The site on this target posed a problem of mixed chemistry: a beta sheet with exposed hydrophobic side chains, bordered by charged residues and loops. A binder had to cover the greasy part without burying charges that lacked a partner. The target was the small ribosomal subunit protein bS6m from Neognathae.

Target sequence: MPRYELALILKAMQRPETAAVLKRTVEALMERGAIVRNLENLGERALPYKISKHNHRHRRGGYFLVDLEGPPSIVSTMMDHLGRDIDIIRRAFIKYPVSKTEECSGIVPVNCEDKLIPKKK

Starting binder, a 90-residue helical miniprotein: DIKILRKMLESFIKYLINLFDENNLPPSEEFIKYINKVIDELIFLYKKEMKRIKKKGKKKKKRRKALRKIDKKLFIVAIKIIRFVKRKNQ

Folding the sequences together gives this model.
């Protein structure tokens, strides 16, 4: 099954409320046939106010990453589902190469490993 | 109108600089070059999208779509950078 990361920014809320949102998100993923491998909390951080200054957006949010495997159909169905959740400010699926050593498979050919890795000797 | 895109990118860069300051992590020159390259690619993509758009009455909607695509890419890049910074602090 393809591997994804689901990036989430949740409203800044108390711990029990945040846990509830994460729990129902994981449950929705599993209902759609996903296997959740890991949940990483990146911390509560400021949001960049990029496009609109409507002021009704929160200035901070909790950043989370969900590591999962699932059928490709999960991307569209979960994007719709999460878009209806008022406690989720932002969400995006990130698709990584399935495996192998060619993590630089995206668009960037070879330069990704020859400059970032070689911390000279 | 490219000025809106430039404002988005400036806000994004300021956000990244602040993120590095909060974590006591000076950005390397290689990282700065990477970000500049990403910014140049995004500006180029935006200009291409706007050139493809005829001057029909839907230009405003297509500009919004193009800006949303840019915003999505910036979000993903921000996530990758936040993960990198967190790992460096450990």
């Amino acid at each position: 099954m393809p591997r994804y990361e689901l990036a989430l920014i949740l409203k800044a809320m108390q711990r029990p409320e945040t846990a509830a949102v994460l729990k129902r998100t994981v449950e929705a993923l599993m209902e759609r046939g996903a296997i959740v491998r890991n949940l990483e909390n990146l911390g509560e951080r400021a949001l960049p106010y990029k496009i609109s200054k409507h002021n009704h957006r929160h200035r901070r949010g909790g950043y989370f990453l969900v590591d999962l495997e699932g059928p490709p159909s999960i991307v569209s169905t979960m994007m719709d589902h999460l878009g209806r959740d008022i406690d989720i400010i932002r969400r995006a699926f990130i698709k990584y190469p399935v495996s192998k050593t060619e993590e630089c498979s995206g668009i960037v050919p070879v330069n990704c490993e020859d400059k970032l890795i070689p911390k000279k000797k | 109108d490219i000025k809106i895109l430039r404002k988005m990118l400036e806000s994004f860069i300021k956000y990244l600089i602040n993120l590095f300051d909060e974590n006591n992590l000076p950005p390397s020159e290689e990282f700065i070059k990477y970000i500049n390259k990403v910014i140049d690619e995004l500006i180029f993509l935006y200009k291409k999208e706007m050139k493809r758009i005829k001057k029909k009455g839907k230009k405003k909607k297509k500009r919004r779509k193009a800006l949303r695509k840019i915003d999505k890419k910036l979000f993903i890049v921000a996530i990758k950078i936040i993960r990198f910074v967190k790992r460096k602090n450990q």

Every structure and outcome here was computed, and none was measured. Each candidate was built on and compared with the best design so far, called the reference.

The first candidate had glutamate in place of Asp71 and alanine in place of Phe75, both in the binder's third helix. The predicted outcome was a large loss, with no reliable placement on the target. Asp71 had formed a salt bridge with target Arg90, while Phe75 had lain across target Ala7, Ile9, Arg90, Arg91 and Ala92. A methyl group could hardly replace that ring, though the two changes could not be separated.

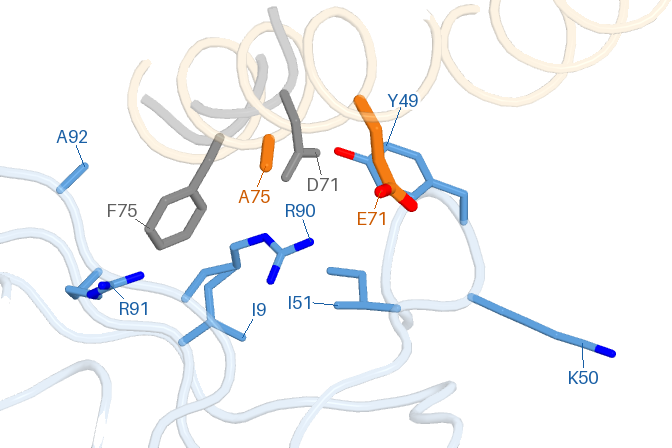
Glutamate in place of Asp71 and alanine in place of Phe75 near target Ile9, Ile51 and Arg90, with old side chains gray, new ones orange and target residues blue. Each close-up shows one of several predicted models, with close polar atoms joined by dashes; the discussion ignores those that don't recur across predictions.

With glutamate in place of Asp71 and leucine in place of Ile82, the binder's predicted hold loosened, and its position was again uncertain. Ile82, farther along the third helix, had touched target Leu42, Arg45 and Tyr63. Glutamate was common to both candidates, so its extra length may have suited the Arg90 pairing poorly, but it was never tried alone.

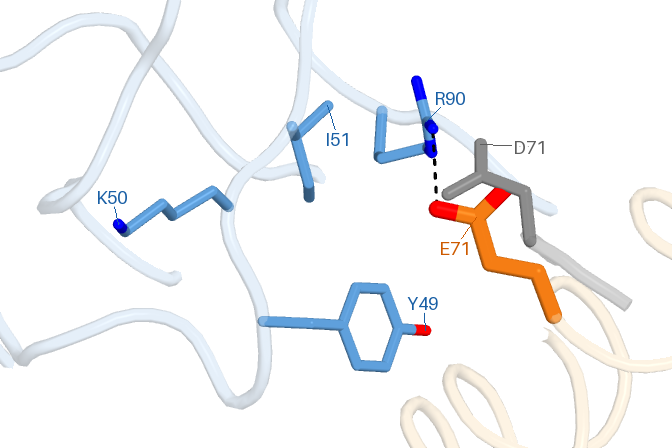
Glutamate in place of Asp71, near target Tyr49, Ile51 and Arg90.

Alanine in place of Ser11 and tryptophan in place of Tyr15, both in the first helix, appeared to improve predicted binding. Serine had only grazed target Tyr49, whereas alanine rested against it. Tryptophan kept the tyrosine's contacts with target Ala46, Leu47 and Pro48 and its hydrogen bond to the Ala46 backbone, but gave up the one to target Tyr63. More nonpolar surface plausibly suited this loop, whichever change mattered more. The pair entered the reference.

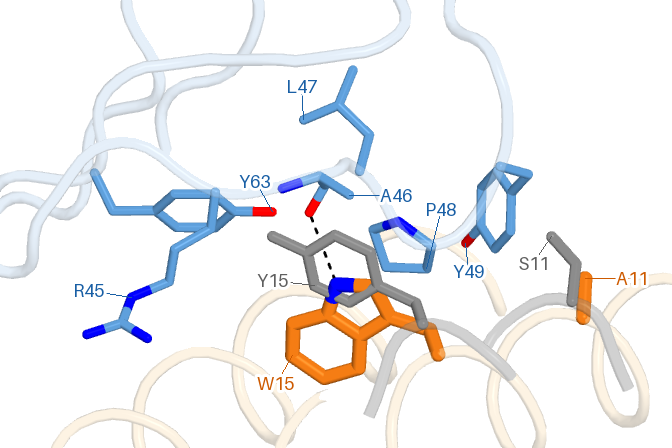
Alanine in place of Ser11 and tryptophan in place of Tyr15, beside target Ala46, Pro48, Tyr49 and Tyr63.

The computed effect of glutamate in place of Phe31 was negative. This second-helix ring had leaned on target Pro109, and glutamate found no lasting partner. A carboxylate was probably a poor substitute against a nonpolar proline.

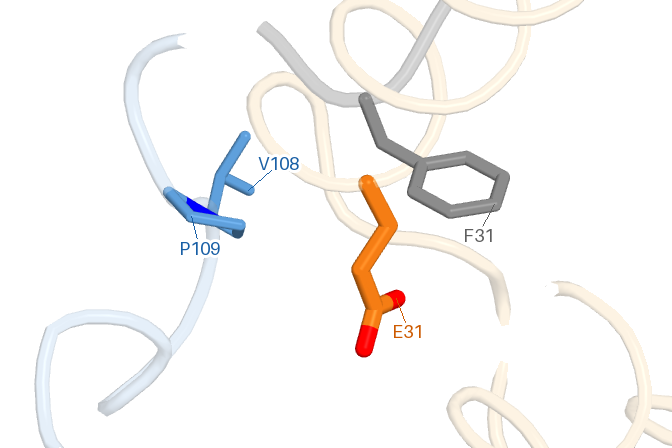
Glutamate in place of Phe31, near target Val108 and Pro109.

Modeling suggested that, with tyrosine in place of both Trp15 and Glu30, the binder lost affinity. Tyr15 made the same contacts as tryptophan. Tyr30, in the second helix, reached target Cys112, Lys115 and Leu116, which glutamate had not, and binder Ser28 gained hydrogen bonds to the backbone there. Meanwhile, binder Ile79 and Arg83 slipped off target Leu42. Gains at the edge may have come at the expense of the center.

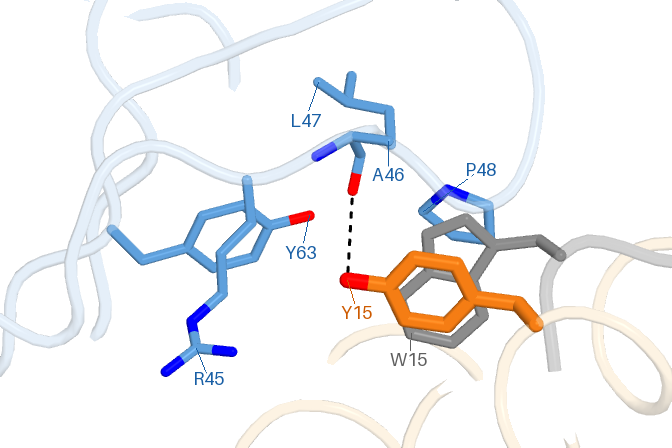
Tyrosine in place of Trp15, beside target Ala46, Leu47 and Pro48.

Tyrosine in place of Ile82 with asparagine in place of Arg83 was a predicted wash. Tyrosine kept the isoleucine's partners and added a hydrogen bond to the backbone of target Leu42. Asparagine still touched target Leu42 and Leu65, but lost the arginine's salt bridge to target Glu5 and hydrogen bond to target Tyr96. These effects may have canceled, and the reference stayed.

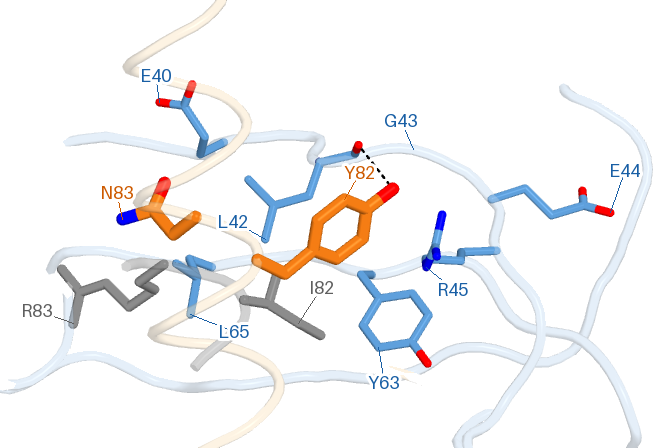
Tyrosine in place of Ile82 and asparagine in place of Arg83, near target Leu42, Arg45, Tyr63 and Leu65.

With leucine in place of Ile82 by itself, the modeled hold tightened. Leucine met the same target Leu42, Arg45 and Tyr63, but the binder settled differently: its Trp15 and Glu22 engaged target Arg45, the latter through a salt bridge, while Arg83 and Lys86 left target Leu42. Leucine branches farther from the backbone and favors helices, which may have eased the fit. It was carried forward, casting more suspicion on the glutamate it had earlier accompanied.

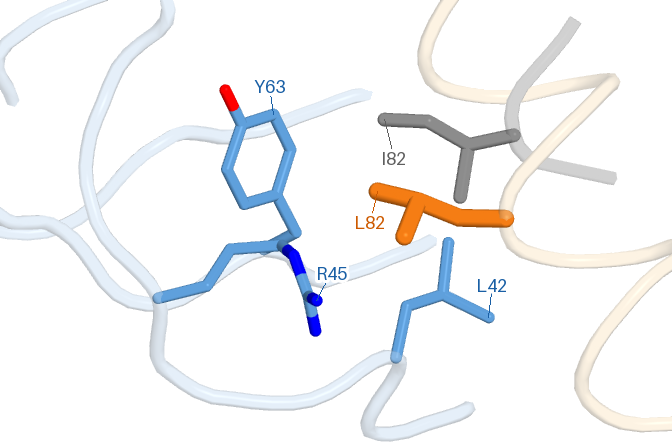
Leucine in place of Ile82, against target Leu42, Arg45 and Tyr63.

Asparagine in place of Lys72, in the third helix, appeared to impair predicted binding. Lysine had had no regular partner, and asparagine gained a hydrogen bond to target Arg90. However, binder Phe12, Trp15 and Phe75 lost contact with target Pro48, Arg45 and Tyr63, respectively. The new bond apparently did not repay that lost packing.

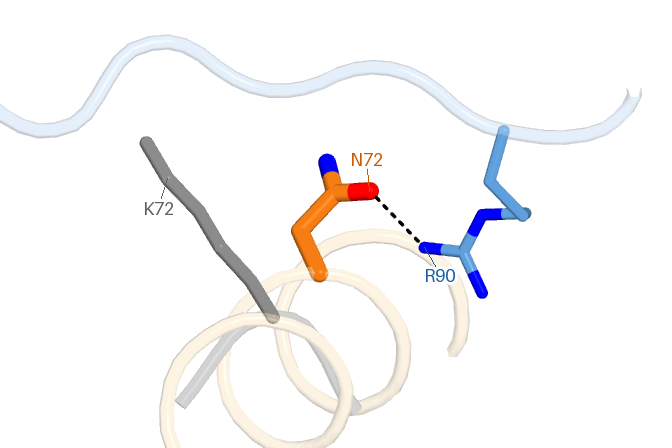
Asparagine in place of Lys72, near target Arg90.

The predicted effect of proline in place of Phe12 with valine in place of Leu19 was strongly negative. Phe12 had touched target Pro48; proline touched target Tyr49 instead, and binder Met8 and Asp71 lost that tyrosine. Valine, like leucine, only brushed target Arg45. Proline lacks the backbone NH that a helix needs and may have distorted the first helix, though valine could have contributed.

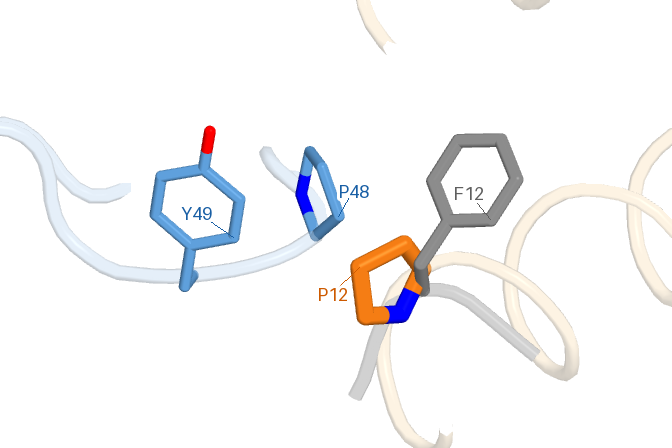
Proline in place of Phe12, beside target Pro48 and Tyr49.

Modeling suggested that, with isoleucine in place of Phe12, the binder lost much of its affinity. Isoleucine still touched target Pro48, but the binder shifted and its Phe75 lost target Leu8 and Tyr63. The local contact did not explain so large a drop. Perhaps the ring supported the binder's own helix arrangement, which would fit the proline result too.

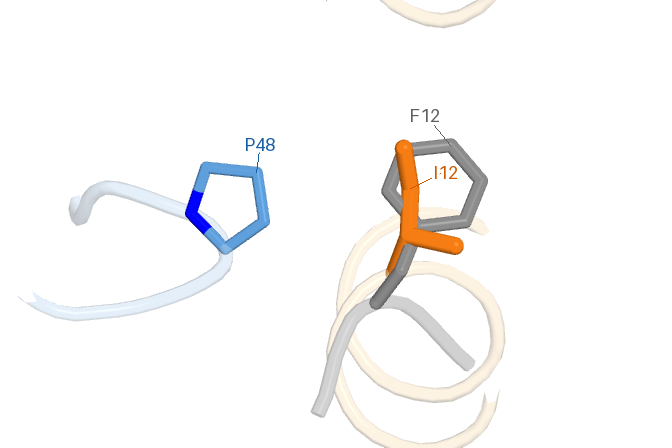
Isoleucine in place of Phe12, beside target Pro48.

Arginine in place of Glu30 came out as a computed wash. Unlike glutamate, it reached target Val110, and binder Arg83 gained a hydrogen bond to target Tyr96. As with tyrosine here, extra peripheral contact did not yield a new reference.

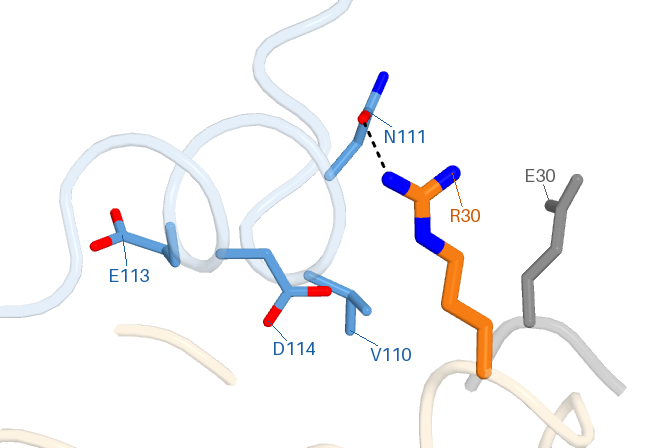
Arginine in place of Glu30, near target Val110, Glu113 and Asp114.

With alanine in place of Ile79, the predicted hold tightened. This third-helix isoleucine had pressed on target Ala7, Leu42, Tyr63 and Leu65, whereas alanine scarcely reached the sheet. Its neighbors gained instead: binder Ile76 met target Ala92, Lys80 formed a salt bridge with target Glu5, and Arg83 met target Glu40. The bulkier side chain may have been propping the helix off the surface. Alanine was kept, even though binder Phe12 no longer touched target Pro48.

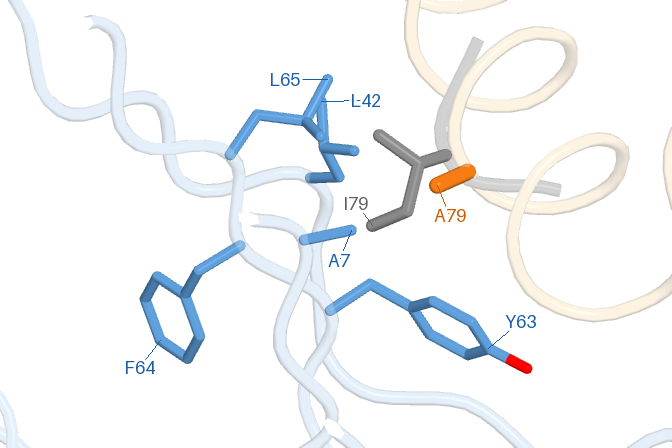
Alanine in place of Ile79, over target Ala7, Leu42, Tyr63 and Leu65.

Tyrosine in place of Lys80 appeared to improve modeled binding. Lysine had formed salt bridges with target Glu5 and Glu113. Tyrosine hydrogen-bonded to Glu5 and laid its ring against target Leu65, Ile94 and Val108. Covering nonpolar surface while still satisfying the carboxylate was probably worth more than the exposed charge pairs. This candidate became the reference.

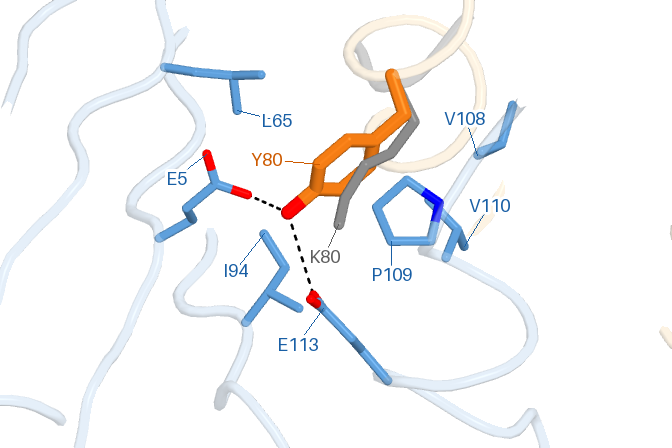
Tyrosine in place of Lys80, among target Glu5, Leu65, Ile94 and Val108.

The computed effect of glutamine in place of Val38, in the second helix, with methionine in place of Lys73, in the third, was negative. Neither position held a persistent target contact before or after, so the contacts offered no explanation.

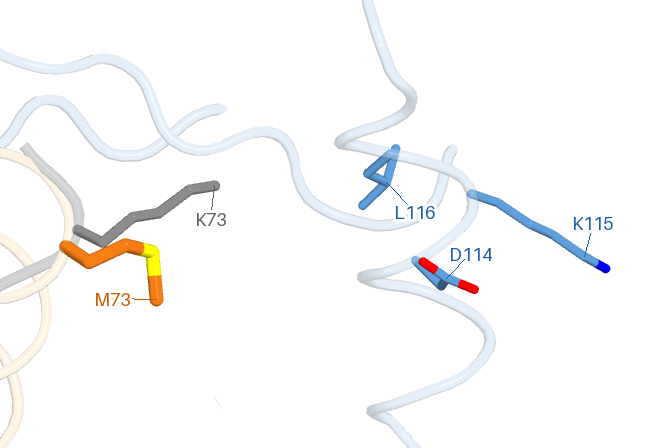
Methionine in place of Lys73, near target Asp114, Lys115 and Leu116.

Modeling suggested that, with asparagine in place of Lys72 on this newer reference, the binder retained its affinity. Lysine had skimmed target Ala92, and asparagine skimmed target Arg91 and Ala92, without the earlier bond to Arg90. The cost of this change evidently depended on its surroundings, and it was not adopted.

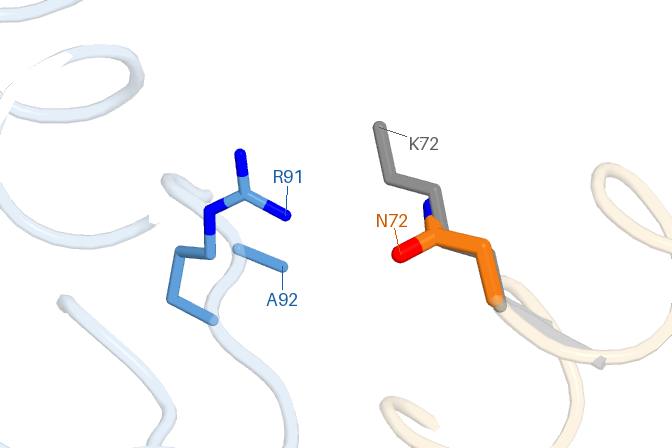
Asparagine in place of Lys72, near target Arg91 and Ala92.

For glutamate in place of Arg68, the predicted outcome was a wash. Neither side chain engaged the target from this third-helix position, which probably explained why reversing the charge mattered so little.

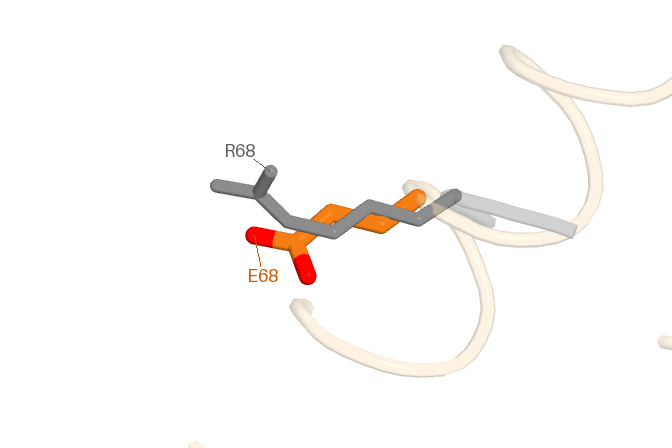
Glutamate in place of Arg68, with no target residue close enough to be drawn.

With alanine in place of Ile76, the modeled hold loosened sharply. Isoleucine had sat on target Ala92 and Ile94, while alanine only just reached Ile94. The binder shifted, its Tyr80 losing target Glu5 and its Trp15 losing target Arg45. Unlike position 79, this one seemed to need bulk to seat the helix.

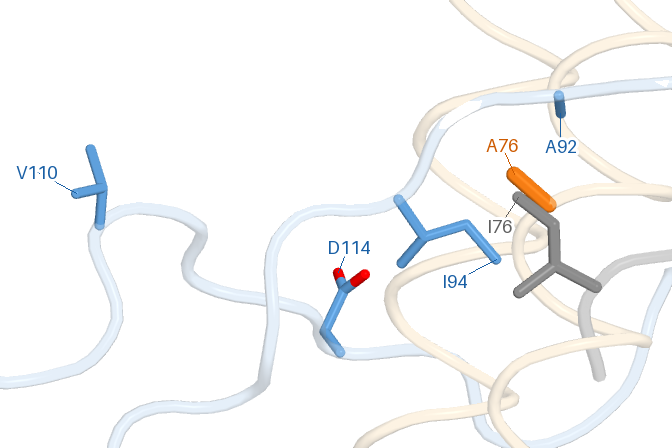
Alanine in place of Ile76, near target Ala92 and Ile94.

Glutamine in place of Leu45 appeared to leave predicted binding about the same. This second-helix position had no consistent target contact with either side chain, and the reference stood.

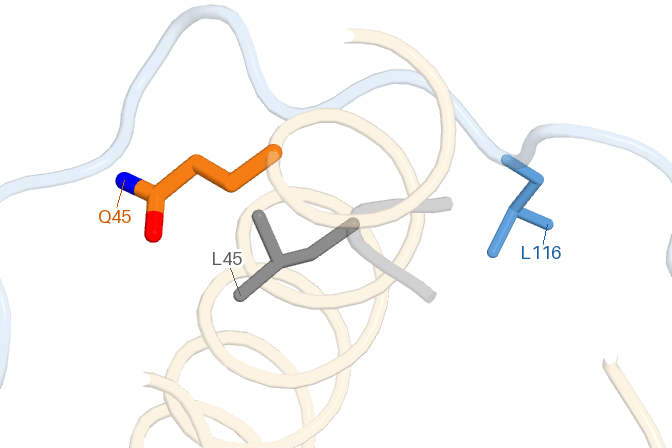
Glutamine in place of Leu45, near target Leu116.

The predicted effect of leucine in place of Tyr34 was negative. The second-helix tyrosine had lightly touched target Val108 and Val110, and leucine met target Cys112 and Leu116 instead. The contacts did not explain the loss, though it recalled the candidate in which Tyr30 reached those same residues.

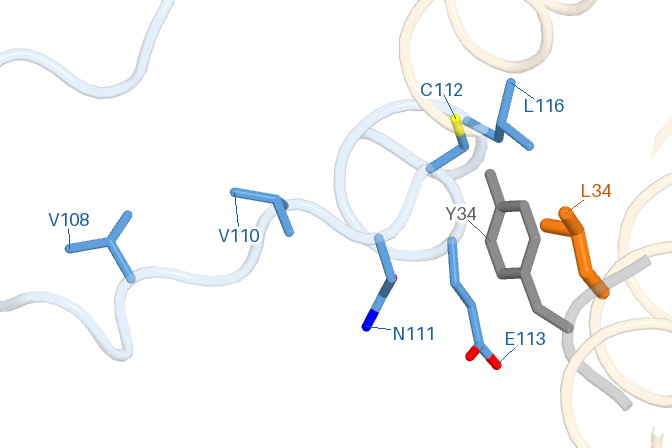
Leucine in place of Tyr34, near target Val108, Val110, Cys112 and Leu116.

The best design overall was the candidate that introduced Tyr80, which also carried Ala11, Trp15, Ala79 and Leu82. It was predicted to bind far better than the start, with a confidently modeled interface.

Its sequence: DIKILRKMLEAFIKWLINLFDENNLPPSEEFIKYINKVIDELIFLYKKEMKRIKKKGKKKKKRRKALRKIDKKLFIVAAYILRFVKRKNQ

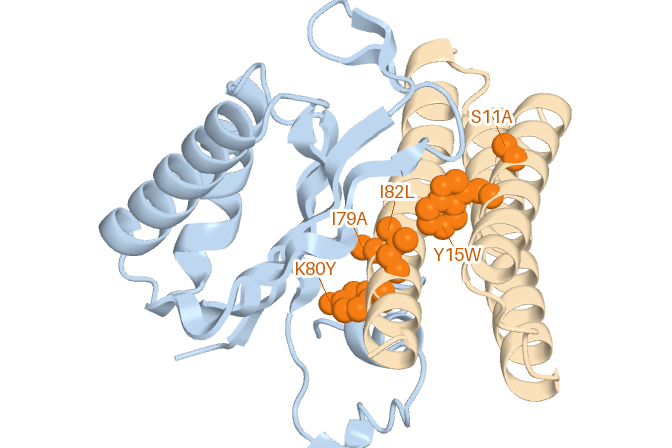
The final complex, with the target pale blue, the binder pale orange and side chains that differ from the start as orange spheres.

The predictions favored a third helix seated closely on the target's sheet. That meant an aromatic ring at binder position 75 over target Ala7, Ile9 and Ala92, hydrophobic bulk at 76 against target Ile94, a small residue at 79, tyrosine at 80 between target Glu5 and its nonpolar neighbors, and leucine at 82 against target Leu42 and Tyr63. In the first helix, they favored Ala11 with Trp15 along the target loop bearing Pro48 and Tyr49, and keeping Phe12. Around this core, binder Glu22 paired with target Arg45, Asp71 with target Arg90, Arg83 with target Glu5, and Lys86 and Arg87 with target Glu40, though none of these pairs was tested alone.

The predictions argued against shrinking Ile76, replacing the binder's rings at 12, 31 or 34 with the nonaromatic residues tried and, less certainly, trimming Phe75 or lengthening Asp71. They also gave no reason to chase contacts around target Cys112 and Leu116.